Client: The target is an N-acetyltransferase domain-containing protein from Candidatus Peregrinibacteria: MMEEHVHCRKAVPGDEHAVSALAKRLEIHEGDDPSLAMHRGFLFYAKPEEVYRQRFSISQYCFIAEQEGEIVGALVAHDRGELEELGASLKYPRALVEYLFSLQYPHWIYIDELAVHPGHQHHGIGQHLYDFAFGNVPGSVLLAGISHDPIPNEASLHFFTKNGHTLLTELQEGEWLCGIYGRTIT

The starting nanobody, numbered sequentially along its chain, is: QVQLQESGGGLVMTGGSLRLSCAVSGRSLFNMKVAWFRQAPGKEREFVSGMIVISGKTYSADSVKDRFTISRDKTKNTVYLQMNSLKPEDTAVYYCAAVPFPFGGDPLSPSSYDYWGQGTQVTVSS

Modelled complex:
Amino acid sequence: MMEEHVHCRKAVPGDEHAVSALAKRLEIHEGDDPSLAMHRGFLFYAKPEEVYRQRFSISQYCFIAEQEGEIVGALVAHDRGELEELGASLKYPRALVEYLFSLQYPHWIYIDELAVHPGHQHHGIGQHLYDFAFGNVPGSVLLAGISHDPIPNEASLHFFTKNGHTLLTELQEGEWLCGIYGRTIT
Amino acid sequence: QVQLQESGGGLVMTGGSLRLSCAVSGRSLFNMKVAWFRQAPGKEREFVSGMIVISGKTYSADSVKDRFTISRDKTKNTVYLQMNSLKPEDTAVYYCAAVPFPFGGDPLSPSSYDYWGQGTQVTVSS
Repeated sequence: MMEEHVHCRKAVPGDEHAVSALAKRLEIHEGDDPSLAMHRGFLFYAKPEEVYRQRFSISQYCFIAEQEGEIVGALVAHDRGELEELGASLKYPRALVEYLFSLQYPHWIYIDELAVHPGHQHHGIGQHLYDFAFGNVPGSVLLAGISHDPIPNEASLHFFTKNGHTLLTELQEGEWLCGIYGRTIT
Repeated sequence: QVQLQESGGGLVMTGGSLRLSCAVSGRSLFNMKVAWFRQAPGKEREFVSGMIVISGKTYSADSVKDRFTISRDKTKNTVYLQMNSLKPEDTAVYYCAAVPFPFGGDPLSPSSYDYWGQGTQVTVSS
């Protein structure tokens, strides 16, 4: 009897096509029921392939989940030094950049994206990725930006609060209201 | 990958109307912030009107808010600028610009937008 296994590994250049395709499945679309999008989870915008390739080439905190040779999940995260190296190519909203670089924690990791294939969302893949990525980063503060407005991301909120993140602040960037949810790893 | 193509410019008399189009390819408009800018000879590029498509919110410069309306056509993935009661001071090259939501920052700044069309000339004669 074959058992289903989720294998997590470091994302590397070459994974960007599959990860970009995965992210596009999670983009919110016109006509989506906002209530369903909020509960299923979503991205406002999937990154282009070349952006993922760049992130994978410089980051020690980008990971993918595989099941039977298919990429079914991805986590993209960066510490301060990695965000500094990305520089102008980062393209984060200004308020987010200003907040992150004002932080005085000895070490923090910003979780940019956690994406799970829609057909696999109830099988713990997001949790496996999170645990794999952050199971051994003692002393780090993990930060996630979760949309509160114009569309609340309730799925992300439930996931990160279940994992011990609590609201630190809200950031406003035009019409976007983003909650920053933090967790200190001991 | 995202490309913008303006059309609809031309010569029009004072008091007339014109509708500019910005066809967007490569990505759905829904996930974009889109704006019209204009640049008269010897002047800096200035904001005219913009839309945050996901929320439906629109913005217009005070000088045009009673005369210009930004809108879109979902099926054609196209943004429009309806310009009414045109004046000679509206003469400029009009540019369409876009950036993915929620990026960009200040919607009035040209530096907030990643993608630009080639521009279309609007000339308003007396």

Where do they meet?

Consultant: Mostly on target loops, including E27 to E30, F44 to A46 and K91 to P93, along with E175 and neighbouring W176. The binder's CDR1 covers the first stretch, CDR2 reaches E175, and CDR3 lies against F44, Y45, W176 and K91 to P93. Every structure and binding effect here comes from computation rather than experiment.

Client: Taking the best design so far as the baseline, is it correct that P100F outperforms it?

Consultant: No, predicted binding is on par, so the baseline stays. In CDR3, phenylalanine rests on target Y45 as proline does. Small losses elsewhere, including binder Y59's hydrogen bond to target E175, may offset any benefit of the ring.

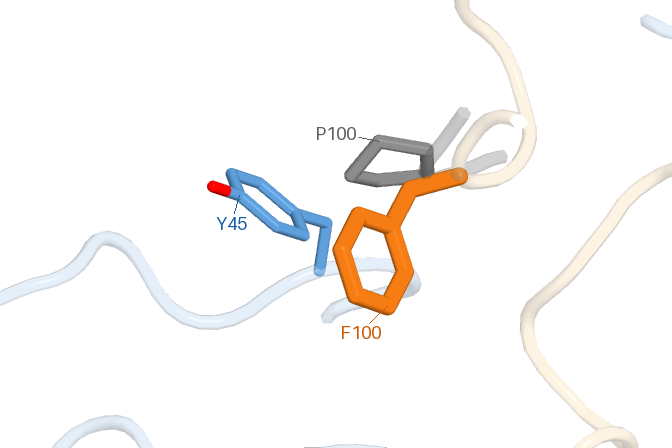
P100F beside target Y45, with the old side chain gray, the new one orange and target residues blue. Only one of the repeated predictions is pictured each time, with dashes for its possible hydrogen bonds; the text goes by what most predictions agree on, which may be fewer bonds.

Client: How does F103Y/G105A/D114E/Y115M compare?

Consultant: It matches the baseline closely in predicted affinity and is not kept. Within CDR3, Y103 retains the contacts with target K91, Y92 and P93, and A105 gains packing against target R94 and E173. However, E114 touches target K91 without the former salt bridge, and M115 loses a faint contact with target Y45. These effects may cancel.

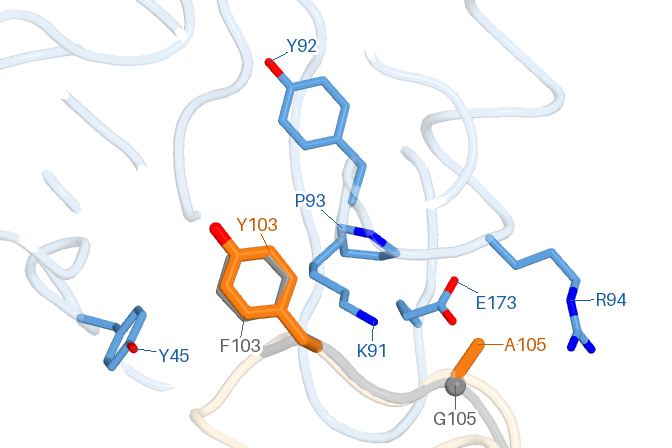
F103Y and G105A with target Y45, K91 to R94, and E173.

Client: Which way does I52E move binding?

Consultant: Upward in the prediction, making it the baseline. The contacts explain this poorly: in CDR2, isoleucine packs against target E175, while glutamate only grazes it, and binder K57 loses its salt bridge there. The gain may be indirect, as binder R27 now hydrogen-bonds to the backbone of target A46, and binder N31 and S55 meet target E27 and E175, respectively.

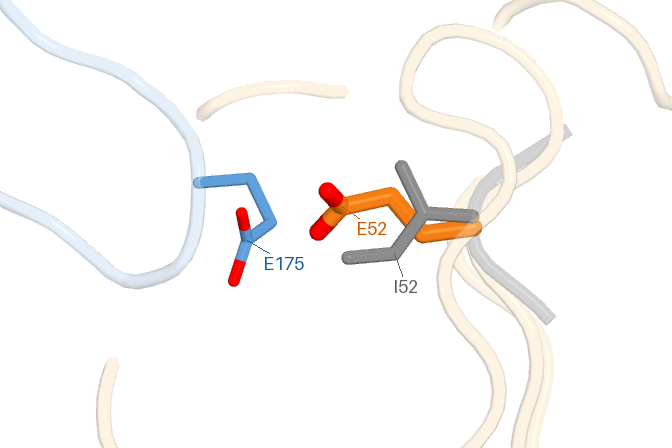
I52E beside target E175.

Client: Does F30D outperform that baseline?

Consultant: No, it is predicted to do far worse, with no reliable placement on the target. Binder F30, in CDR1, lies across target I28, H29 and E30. A short, charged aspartate presumably cannot replace that broad nonpolar surface.

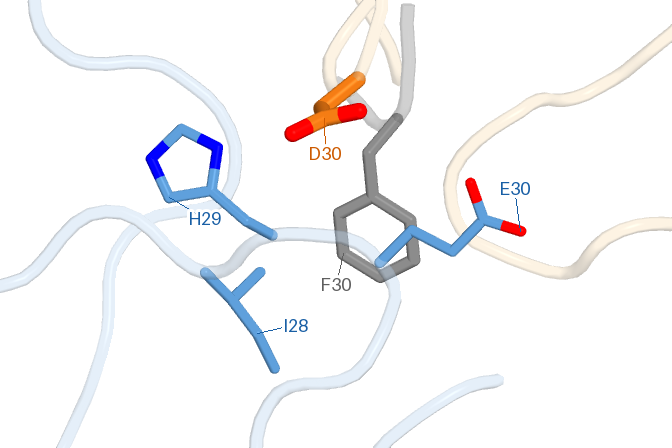
F30D with target I28, H29 and E30.

Client: How does F103Q compare in affinity?

Consultant: It is predicted to be far better and joins I52E in the baseline. The CDR3 phenylalanine touches target Y45, K91, Y92 and P93; glutamine keeps only K91. Meanwhile, binder E52 gains packing on target E175 and a hydrogen bond to its backbone. A slimmer, polar residue at 103 may let the binder settle better overall.

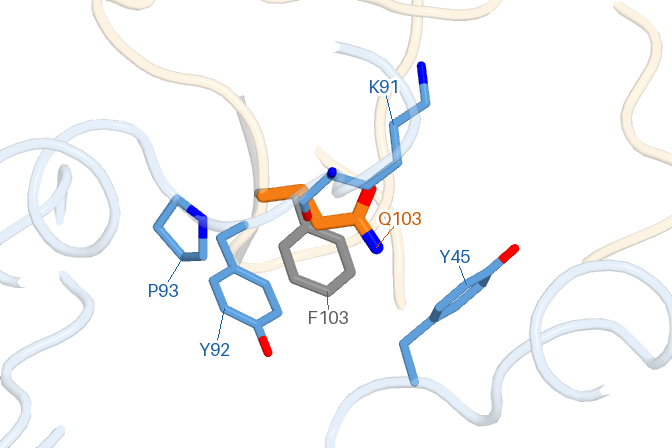
F103Q with target Y45, K91, Y92 and P93.

Client: What direction does F30R take?

Consultant: Sharply downward in predicted binding, and the complex cannot be modelled with confidence. Arginine might seem suited to target E30, but it apparently cannot replace the ring's packing across target I28 to E30.

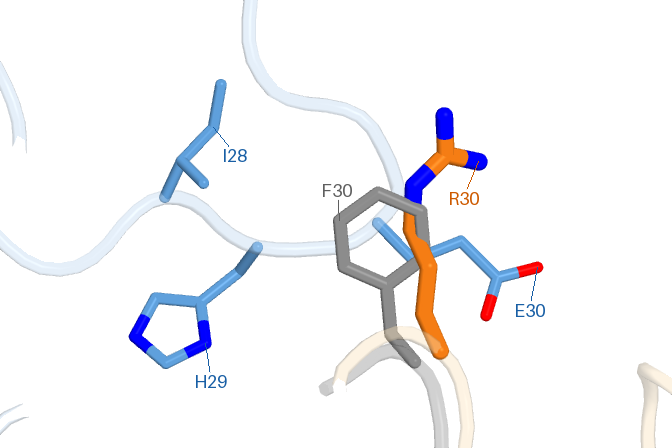
F30R with target I28, H29 and E30.

Client: Is G104Y an improvement?

Consultant: No, its predicted binding is much poorer. This CDR3 glycine makes a backbone-to-backbone hydrogen bond with target R94. Tyrosine instead leans on target P93, and binder E52 loses its bond to target E175. The loop may need glycine's small size or backbone freedom.

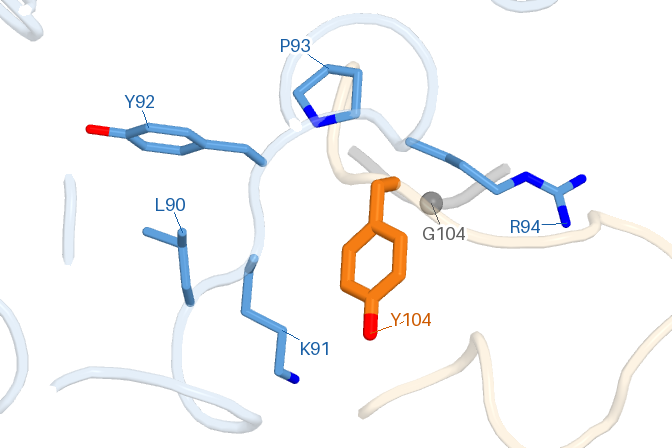
G104Y with target L90 to R94.

Client: How does F30Y/E52D/S55T/G104Y measure up?

Consultant: It falls far short in the prediction. Binder Y30 preserves the contacts with target I28 to E30, and T55, in CDR2, those with target P150 and E175. The shorter D52 loses the bond to target E175, while Y104 trades the bond to target R94 for packing on K91 and Y92. G104Y is a likely contributor, given its result alone, but the other substitutions cannot be judged separately.

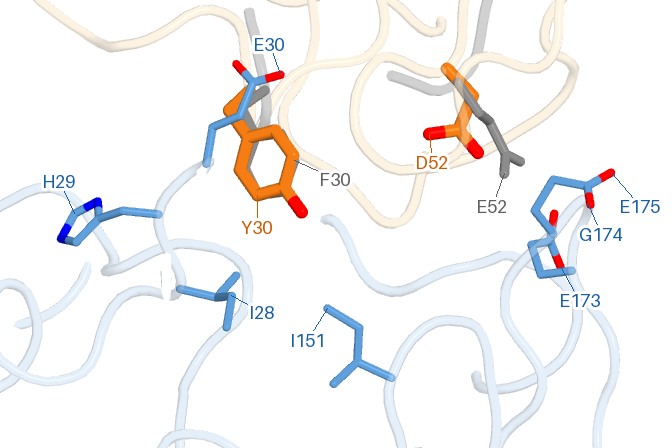
F30Y and E52D with target I28 to E30, I151, and E173 to E175.

Client: Which way does I54M/S55T/V99I/P100F shift binding?

Consultant: Predicted binding improves, and all four enter the baseline. In CDR2, M54 keeps target F44 but leaves P150, while T55 retains target P150 and E175. In CDR3, I99 newly reaches target K91, and F100 covers target P48 as well as Y45. Binder P102 and Q103 also meet Y45, the latter with a hydrogen bond, while G104 gives up its bond to target R94. Fuller coverage of Y45 plausibly helps, though no single substitution earns the credit, and P100F alone is neutral on the starting design.

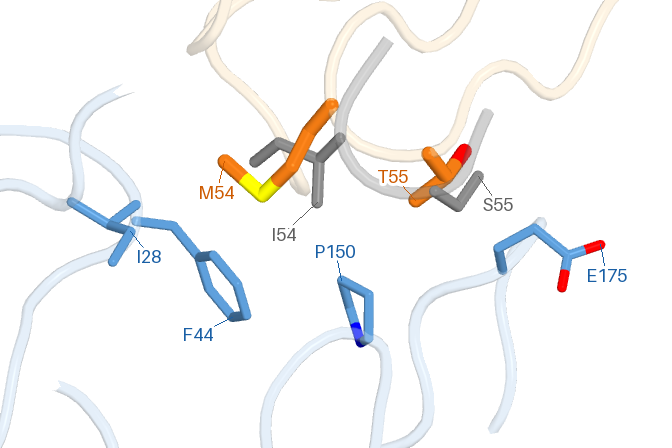
I54M and S55T with target I28, F44, P150 and E175.

Client: Is it correct that E52T does better still?

Consultant: No, it is predicted to be on par, so E52 stays. Threonine replaces the bond to target E175's backbone with packing and another hydrogen bond to that residue, and binder Y59 bonds to it too. Negative charge at 52 therefore seems dispensable.

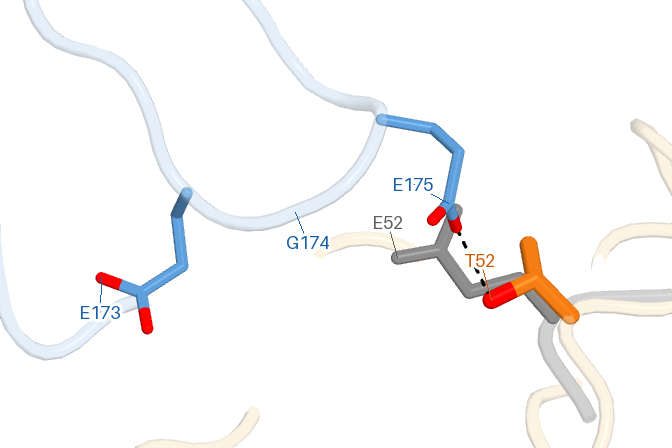
E52T with target E173, G174 and E175.

Client: Where does M54Y stand against the baseline?

Consultant: Below it in predicted affinity. Methionine sits against target F44, whereas tyrosine touches target I28, P150 and I151 instead. Those contacts apparently do not make up for F44, which a flexible aliphatic chain may reach more easily.

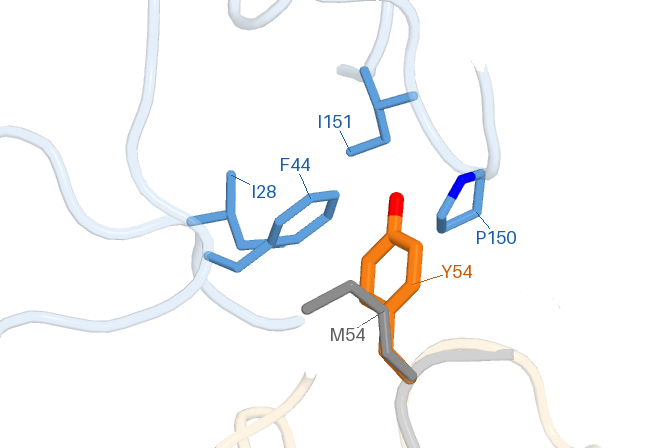
M54Y with target I28, F44, P150 and I151.

Client: And the direction for G104E?

Consultant: Steeply downward, as modelled. In this baseline, binder G104 bonds backbone-to-backbone with target K91. Glutamate keeps that bond, yet binder E52 loses its own to target E175. A side chain here may disturb how the whole binder sits.

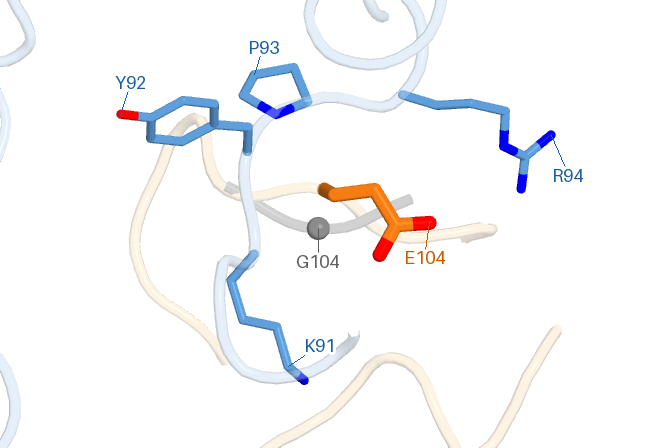
G104E with target K91 to R94.

Client: Does Q103P beat the baseline?

Consultant: No, it is expected to bind far less well. Glutamine hydrogen-bonds to target Y45 and packs against Y45 and K91; proline merely brushes target K91, P93 and E173. Binder P102 also leaves Y45. Proline cannot supply that bond and may constrain the loop unfavorably.

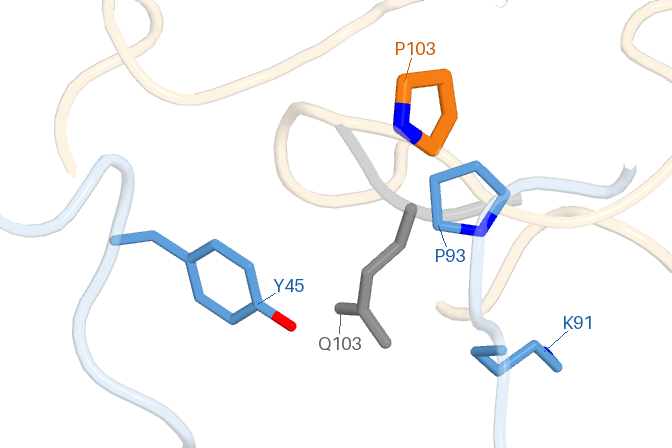
Q103P with target Y45, K91 and P93.

Client: How does G104I compare?

Consultant: It falls short in predicted affinity. Its backbone bonds to target R94 instead of K91, and binder E52 again loses its bond to target E175. Aromatic, acidic and aliphatic replacements all share that loss, suggesting that glycine helps position the binder.

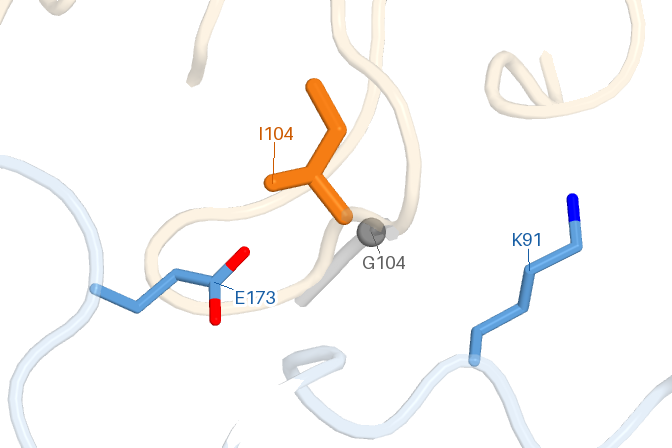
G104I with target K91 and E173.

Client: Which way does F30E go?

Consultant: Predicted binding declines. The glutamate hydrogen-bonds to target H29 and the backbone of target E30, but loses target I28 and brings like charges together near target E30. Binder framework residue R72 also loses its salt bridge to that residue. The new bonds apparently cannot repay those costs.

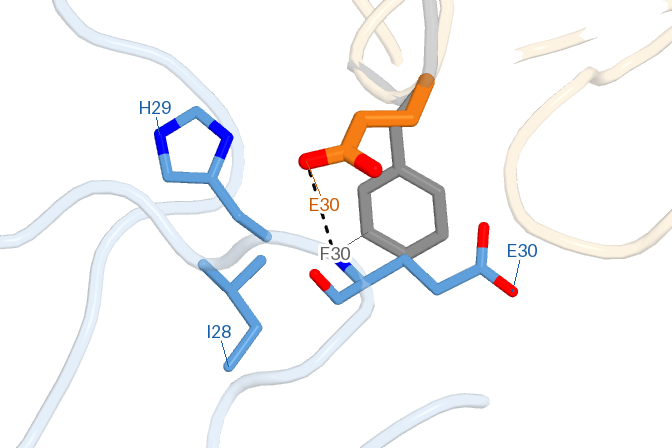
F30E with target I28, H29 and E30.

Client: Which design comes out best overall?

Consultant: The one carrying I52E/I54M/S55T/V99I/P100F/F103Q, which has a confidently modelled interface and is predicted to bind far better than the start: QVQLQESGGGLVMTGGSLRLSCAVSGRSLFNMKVAWFRQAPGKEREFVSGMEVMTGKTYSADSVKDRFTISRDKTKNTVYLQMNSLKPEDTAVYYCAAIFFPQGGDPLSPSSYDYWGQGTQVTVSS

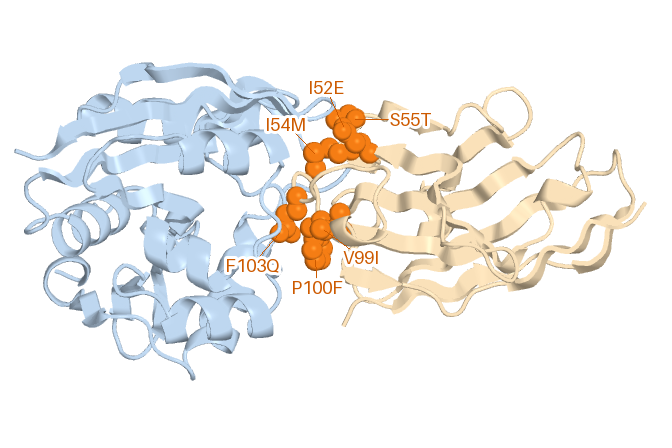
The final complex, with the target pale blue, the binder pale orange and side chains that differ from the start as orange spheres.

Client: What does this target want from a binder?

Consultant: The predictions favor phenylalanine at binder position 30, spanning target I28 to E30, and nonpolar coverage of target F44, Y45 and W176 by binder M54, F100, F101 and P102. They favor glutamine at 103, reaching target Y45 and K91, glycine at 104, and a hydrogen-bonding glutamate or threonine at 52, facing target E175.

The model also has binder N31 bonding to the target backbone, and salt bridges from binder R27 to target E27, R72 and K74 to target E30, and D114 to target K91, though none is tested alone. The predictions argue against charge at binder position 30, tyrosine at 54, proline at 103 and replacing glycine at 104.